The target was a transcriptional repressor from Chloroflexota.

Target sequence: MSELESVIRRLEELDHRITPSRVAVIAAVLSHSGHFSVEDIIRQARAVGRATVFRTMRLLTDADVVCRVLLEDGSLHYRVSRRGHHHHLVCVSCGNVQDLDECVVGDLVRELAAATEYEIEGHWLEFYGRCSTCRSPVAVAARP

Starting antibody Fv, numbered sequentially along each chain: VH: QVQLQESGPGLVKPSQTLSLTCSFSGFSLSGIGLGVGWIRQPSGKGLEWLAYINWSGSKYYNPSLKSRLTISKDTSKNQVSLKITSVTAADTAVYFCARFSNSVIDYWGQGTLVTVSS VL: DIQMTQSTSSLSASVGDRVTITCRASQRIKYSLAWYQQKPGKAVKLLIYYINLLESGVPSRFSGSGSGTDYTLTISSLQQEDFATYFCQQGYNNRFTFGQGTKLEIK

Co-folded model of the target and the binder:
């Protein structure tokens, strides 16, 4: 079963209507190995109207098929989600995006809610830096 | 500017192995979601899908012919090859190379005729 | 596997006619239905994909419709260059099958 068929089945299980236009958007999304913009999808799914692309991206985000990636320059990108809601490490040199496997801010959010007396309803956290390939070499790496 | 071109032997004797090569340009199989594969058409008849290989190296074969088919790719040369073993007159057809993208066959070669004859 | 049947092998029509070509699947298809045009001496051309999406560069007189097992290609006003053979194709589960083709001939 292809990734496309798997995503479509997941959306059907969540009671979403599957249309040819949505299929075309999903196919374009799944063609990316890294992050992409909505404009990239609009250019790829040329038979699909712009408004439909935006609505489908929202549906895919809500269904955890994609997750948002805020780049250092403030532009909003997306990537195919692996599991759950993850935070990202974004390389400022090469653009590589690494998922953090668990929500690293859960305890912090609870602590902030207690300290501020806020009912915290959401957060967005991205980390920016240089990946192992792009950072300065570490002298005498601990390699076997 | 996507182009695909088939090359093959033209004439093959029964029981031999038919080898076909597809050379393509304007895209690379390193691109996610892309594949290259083969469709054939006997004279005056319909189209029959044979096989395709995708960017990740996954191979998909027509189940009725699977035991006789081998598909492979050379990503660095932008080539995909198909072998059909133990050919008979029923394998006489025009063979097309085509690009596969998410269940869509969006670019086709011109086709090359292969005749199986003594 | 899913068999595709185009019950009409040949169809005669005149320039300006509205033409409908039909295709039936042996079992339900969700989205992976496409239509192709074949002319002698030319590469096969994709017209419609995912049931009703028009491929880039294909004239708007071509349209696709259908659901379940029954699908149609419609040419709203037939032009001289539209005389060709038309194939439907399904691609569910990484397996591809084609209809037998419908040859559209000048009356």
């Amino acid at each position: 079963m292809s990734e496309l068929e798997s995503v479509i089945r997941r959306l059907e299980e969540l009671d979403h209507r599957i249309t040819p236009s949505r299929v075309a958007v999903i196919a374009a999304v799944l063609s990316h190995s890294g992050h992409f913009s909505v404009e990239d999808i609009i250019r790829q799914a040329r038979a699909v109207g712009r408004a439909t692309v935006f609505r489908t991206m929202r549906l895919l985000t809500d269904a955890d098929v994609v997750c948002r990636v805020l780049l250092e320059d403030g532009s909003l990108h997306y990537r195919v989600s692996r599991r759950g809601h993850h935070h990202h490490l974004v390389c400022v040199s090469c653009g590589n995006v690494q998922d953090l496997d668990e929500c690293v801010v859960g305890d912090l959010v609870r602590e902030l809610a207690a300290a501020t007396e806020y009912e915290i309803e959401g957060h967005w956290l991205e980390f920016y830096g240089r990946c192992s390939t792009c950072r300065s070499p570490v002298a005498v790496a601990a390699r076997p | 500017q996507v182009q695909l071109q088939e090359s093959g032997p033209g004439l093959v004797k029964p029981s031999q192995t038919l080898s076909l090569t597809c050379s393509f340009s304007g895209f690379s199989l390193s691109g996610i979601g892309l594949g290259v594969g083969w469709i054939r058409q006997p004279s005056g008849k319909g189209l029959e899908w044979l096989a395709y290989i995708n960017w990740s190296g996954s191979k998909y074969y027509n189940p009725s012919l699977k035991s006789r088919l081998t598909i492979s790719k050379d990503t660095s040369k932008n080539q995909v090859s198909l072998k059909i073993t133990s050919v008979t007159a029923a394998d006489t057809a025009v063979y097309f190379c085509a690009r596969f993208s998410n269940s869509v066959i969006d670019y086709w070669g011109q086709g090359t005729l292969v005749t199986v004859s003594s | 596997d899913i068999q595709m049947t185009q019950s009409t092998s040949s169809l005669s029509a005149s320039v300006g006619d509205r033409v409908t070509i039909t295709c039936r699947a042996s079992q339900r298809i969700k989205y992976s239905l496409a239509w192709y045009q074949q002319k002698p001496g030319k590469a096969v051309k994709l017209l419609i994909y995912y049931i009703n999406l028009l491929e880039s560069g294909v004239p708007s007189r071509f349209s696709g419709s259908g659901s379940g097992t029954d699908y149609t290609l419609t040419i709203s006003s037939l032009q001289q260059e539209d005389f060709a053979t038309y194939f439907c194709q399904q691609g569910y589960n990484n397996r591809f099958t084609f209809g037998q083709g419908t040859k559209l001939e000048i009356k």

The structures and binding effects described here are computational predictions, not measurements.

The first variant combined heavy-chain Ile32Arg+Asn102Ser with light-chain Lys30Arg+Asn52Asp. In the starting design, which served as the template, heavy-chain Ile32 (CDR-H1) lay against target Ser31 and Ser33, and heavy-chain Asn102 (CDR-H3) against target Leu4 and Ala27. Light-chain Lys30 (CDR-L1) formed a salt bridge with target Glu12, and light-chain Asn52 (CDR-L2) contacted target Pro20. The predicted change in binding was a large decrease, and the template was kept. The complex could not be modelled reliably, and no single mutation could be blamed.

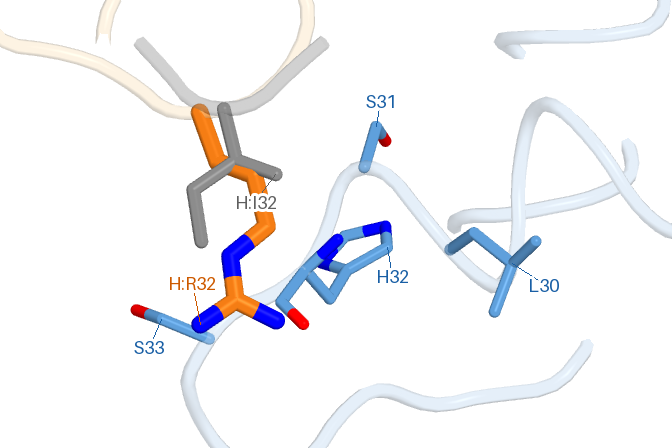
Heavy-chain Ile32Arg overlaid on the template's pose near target Leu30 to Ser33, with the old side chain gray, the new one orange and target residues blue. The close-ups each come from a single predicted structure, whose polar contacts are dashed; a bond that most other predictions lack is treated as absent in the text.

Light-chain Tyr49Lys changed a framework residue that grazed target Ala47. Carrying this mutation, the binder was predicted to attach less firmly, so tyrosine stayed. No dependable binding mode emerged. Since the original contact was marginal, the ring may have mattered more as a support for neighbouring loops.

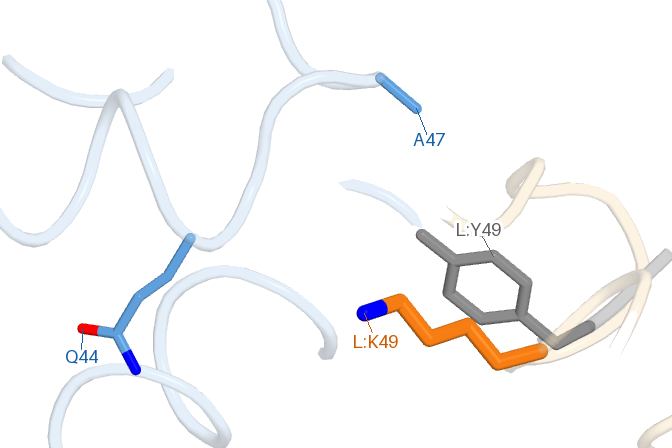
Light-chain Tyr49Lys with target Gln44 and Ala47.

Light-chain Ser32Leu replaced a CDR-L1 serine that had no persistent target contact. Predicted binding improved over the template, and the mutation was carried forward. Leucine rested against target Glu5, probably because its longer, nonpolar side chain could reach the aliphatic part of this helical glutamate.

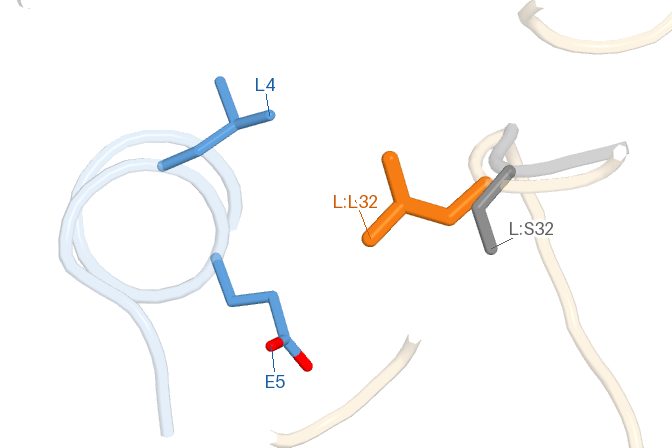
Light-chain Ser32Leu with target Leu4 and Glu5.

Light-chain Asn94Tyr altered a CDR-L3 residue in faint contact with target Met1, Ser2 and Glu5. The computed effect on binding was a large decrease, and the variant was set aside. Its placement was uncertain, but the bulky ring may have crowded the target's N-terminus or distorted the antibody loop.

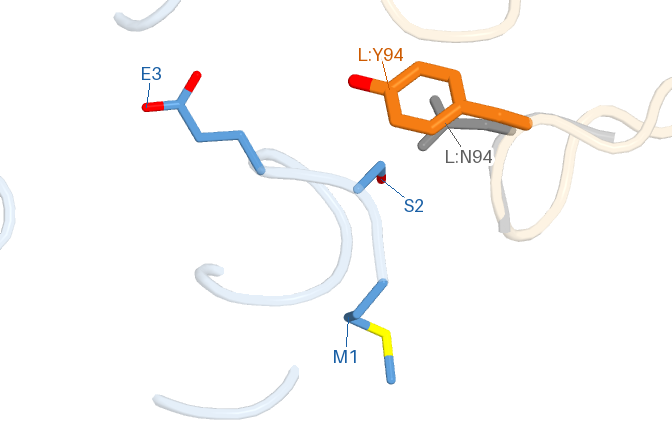
Light-chain Asn94Tyr with target Met1, Ser2 and Glu3.

Heavy-chain Ile32Arg was next made alone, where isoleucine lay against target Ser31, His32 and Ser33. With this mutation the binder was expected to attach more firmly, and the variant became the template. Arginine formed a salt bridge with target Glu3, hydrogen-bonded to the backbone of target Leu30, and leaned on target Leu30 and Ser31. Its length and charge appeared to suit polar groups that isoleucine could not engage. The first variant's loss therefore probably arose from its other mutations or its different background.

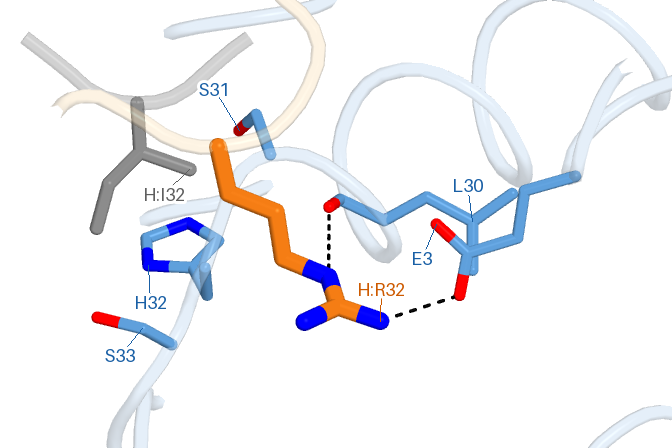
Heavy-chain Ile32Arg with target Glu3 and Leu30 to Ser33.

Light-chain Tyr50Leu replaced a CDR-L2 ring that covered target Pro20, Val23, Ala24 and Ala27. Modelled binding deteriorated sharply versus the template, which was retained. No reliable complex was obtained. Leucine, although hydrophobic, probably lacked the reach and flat surface needed to span this helix face.

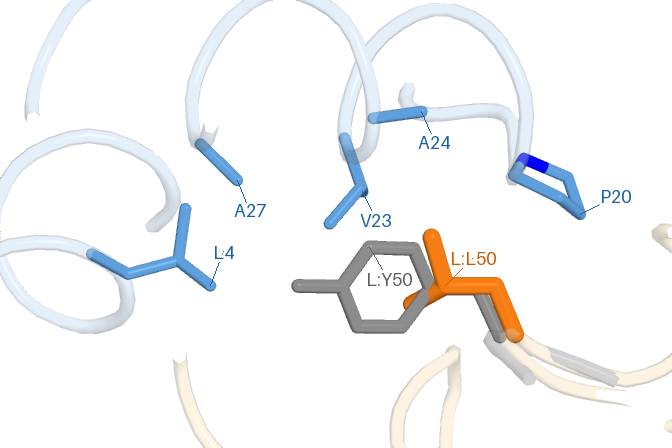
Light-chain Tyr50Leu with target Leu4, Pro20, Val23, Ala24 and Ala27.

Heavy-chain Asn102Gln was combined with light-chain Ile29Val+Lys30Ser+Tyr92Arg. Heavy-chain Asn102 had contacted target Ala27 and hydrogen-bonded to its backbone. In the light chain, Ile29 had no lasting target contact, Lys30 paired with target Glu12, and Tyr92 (CDR-L3) brushed target Glu5. The predicted change in binding was an increase, and all four mutations entered the template.

Heavy-chain Gln102 still met target Ala27, without the hydrogen bond. Light-chain Val29 stayed off the target, Ser30 gave up the salt bridge and grazed target Ile8, and Arg92 only brushed target Glu5. Elsewhere, light-chain Tyr31 gained a hydrogen bond to the backbone of target Ile18 and a contact with target Thr19, while light-chain Tyr50 lost target Pro20. Better seating of CDR-L1 may have outweighed the losses, but no individual mutation could be credited.

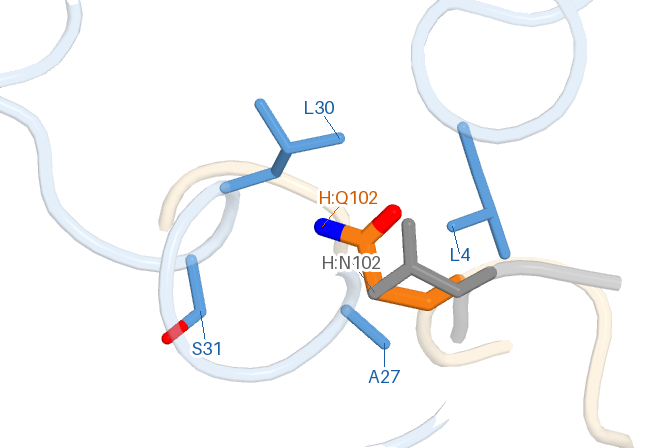
Heavy-chain Asn102Gln with target Leu4, Ala27, Leu30 and Ser31.

Light-chain Arg28Asn removed a CDR-L1 charge that only just reached target Glu12. The resulting binder was predicted to attach with about equal firmness, and the template stood. Asparagine made no persistent contact, and light-chain Tyr50 regained target Pro20. The arginine apparently contributed little at this edge of the interface.

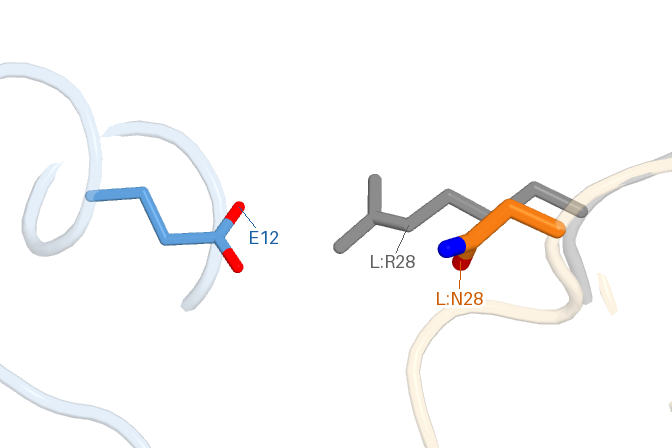
Light-chain Arg28Asn with target Glu12.

Light-chain Arg28Gly+Tyr31Asn+Ser56Asp+Gly91Glu spanned all three light-chain CDRs. Tyr31 had nestled among target Ile8, Ile18, Thr19, Pro20 and Val23, hydrogen-bonding to the Ile18 backbone, whereas Arg28, Ser56 and Gly91 skimmed target Glu12, Arg46 and Glu5, respectively. Predicted binding fell far below that of the template, and none of the mutations was kept. The variant could not be placed with confidence. Loss of the tyrosine ring was a plausible cause, as was a new negative charge near target Glu5, but neither was tested alone.

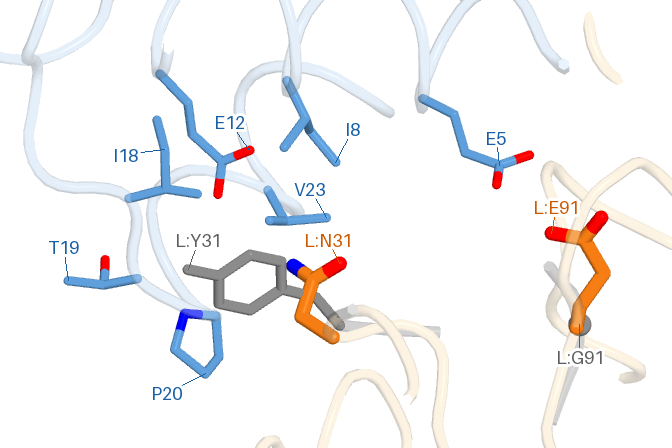
Light-chain Tyr31Asn+Gly91Glu overlaid on the template's pose, with target Glu5, Ile8, Glu12, Ile18 to Pro20 and Val23.

Heavy-chain Gln102Arg+Ser103Arg was paired with light-chain Ser30Phe+Ser56Thr. In the heavy chain, Gln102 had rested on target Ala27 and Ser103 had grazed target Ser2, while the light-chain serines lightly touched target Ile8 and Arg46, respectively. The computed change in binding was a large decrease, leaving the template unchanged. Without a trustworthy structure the cause remained open, although adjacent arginines in CDR-H3 or the added ring in CDR-L1 may have been too bulky.

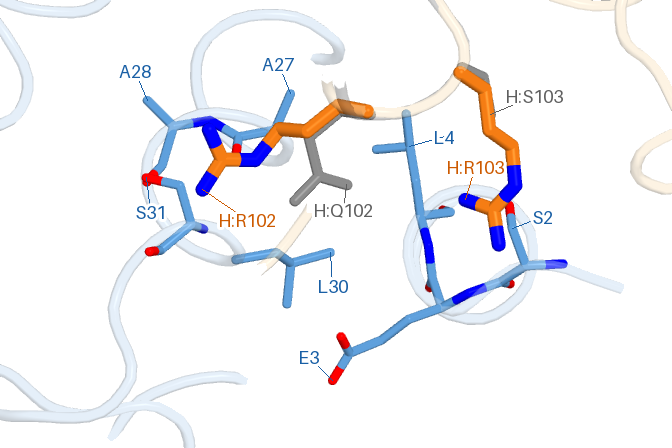
Heavy-chain Gln102Arg+Ser103Arg overlaid on the template's pose, with target Ser2 to Leu4, Ala27, Ala28, Leu30 and Ser31.

Light-chain Leu32Asn exchanged the leucine lying against target Glu5 for a polar residue of similar size. Carrying it, the binder was expected to attach less firmly, so leucine stayed. Asparagine made no stable target contact. Light-chain Tyr31 shifted from target Ile18 and Thr19 toward Leu4 and Glu5, losing its hydrogen bond, although heavy-chain Gln102 gained one to the backbone of target Ala27. With both serine and asparagine ranked below leucine, nonpolar bulk seemed to be what this position needed.

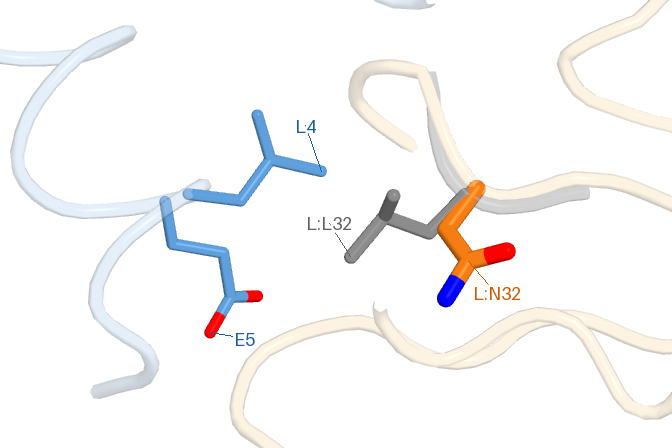
Light-chain Leu32Asn with target Leu4 and Glu5.

Light-chain Asn93Gly removed the side chain of a CDR-L3 residue whose backbone hydrogen-bonded to target Glu5. Modelled binding held roughly steady versus the template, which was kept. Glycine preserved the bond, suggesting that the side chain was largely dispensable.

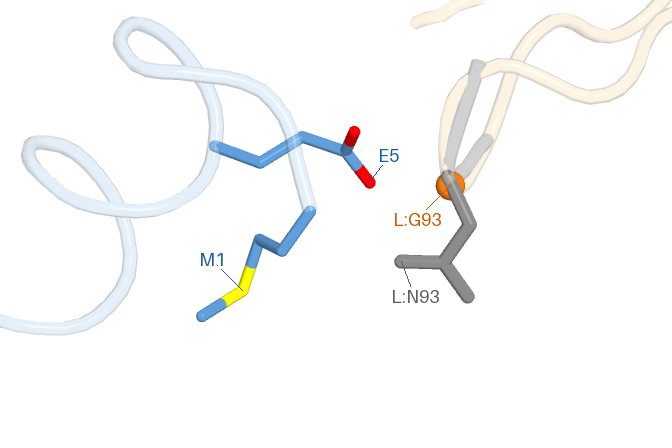
Light-chain Asn93Gly with target Met1 and Glu5.

Light-chain Gly91Tyr added a ring where glycine had scarcely reached target Glu5. The predicted effect on binding was a decrease, and glycine was retained. Tyrosine made the same marginal contact. In the light chain, Tyr50 regained target Pro20 and Arg92 formed a salt bridge with target Glu5, but Tyr31 lost target Thr19 and Leu53 lost target Ala47. These mixed shifts did not clearly explain the result.

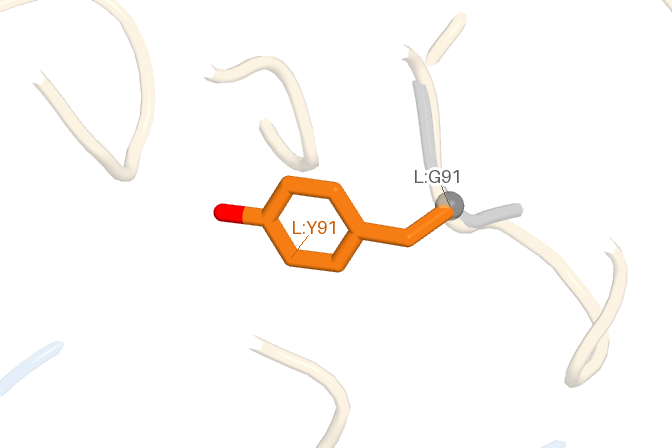
Light-chain Gly91Tyr, with no target residue near enough to be drawn.

Light-chain Tyr50Ala truncated the ring that now lay across target Leu4, Val23, Ala24 and Ala27. With alanine there, the binder was predicted to attach far less firmly, and the mutation was dropped. Alanine reached only target Pro20, and light-chain Tyr31 lost target Ile8. A new salt bridge between light-chain Arg92 and target Glu5 evidently did not compensate. As with leucine, the likely cause was lost aromatic coverage of the helical surface.

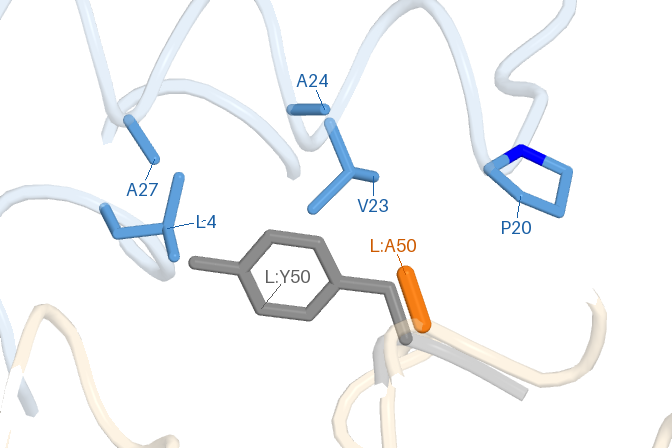
Light-chain Tyr50Ala with target Leu4, Pro20, Val23, Ala24 and Ala27.

The best design overall carried heavy-chain Ile32Arg+Asn102Gln and light-chain Ile29Val+Lys30Ser+Ser32Leu+Tyr92Arg. Its interface was modelled with confidence, and its predicted binding was far better than that of the starting design.

Final sequence: VH: QVQLQESGPGLVKPSQTLSLTCSFSGFSLSGRGLGVGWIRQPSGKGLEWLAYINWSGSKYYNPSLKSRLTISKDTSKNQVSLKITSVTAADTAVYFCARFSQSVIDYWGQGTLVTVSS VL: DIQMTQSTSSLSASVGDRVTITCRASQRVSYLLAWYQQKPGKAVKLLIYYINLLESGVPSRFSGSGSGTDYTLTISSLQQEDFATYFCQQGRNNRFTFGQGTKLEIK

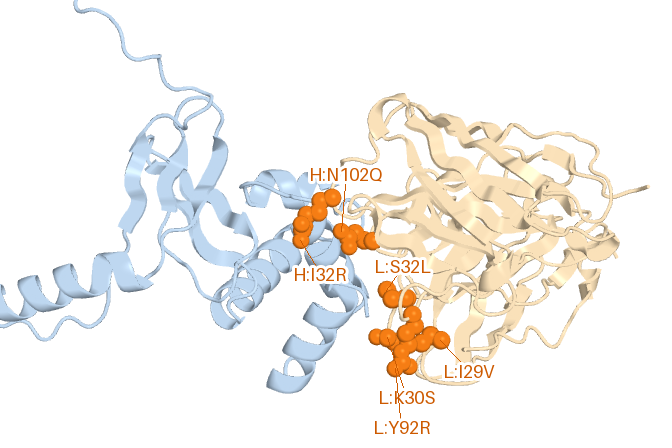
The final complex, with the target pale blue, the binder pale orange and side chains that differ from the start as orange spheres.

For this target, the predictions favored aromatic coverage of the nonpolar helical surface. Light-chain Tyr50 spanned target Leu4, Val23, Ala24 and Ala27, and neither leucine nor alanine could replace it. Light-chain Tyr31 joined nonpolar contacts to a hydrogen bond with the target Ile18 backbone, although it was never mutated alone. Around these rings, the favored residues were a nonpolar leucine at light-chain position 32, against target Glu5, and a long, positively charged arginine at heavy-chain position 32, reaching target Glu3 and the Leu30 backbone. Further modelled support came from light-chain Ile51, Asn52 and Leu53 around target Pro20, heavy-chain Gln102 on target Ala27, and the backbone of light-chain residue 93 at target Glu5.

A salt bridge to target Glu12 appeared dispensable, and light-chain positions 28 and 93 tolerated the single mutations tried. The predictions disfavored small polar residues at light-chain position 32, lysine in place of light-chain Tyr49, and the bulk of tyrosine at light-chain positions 91 and 94.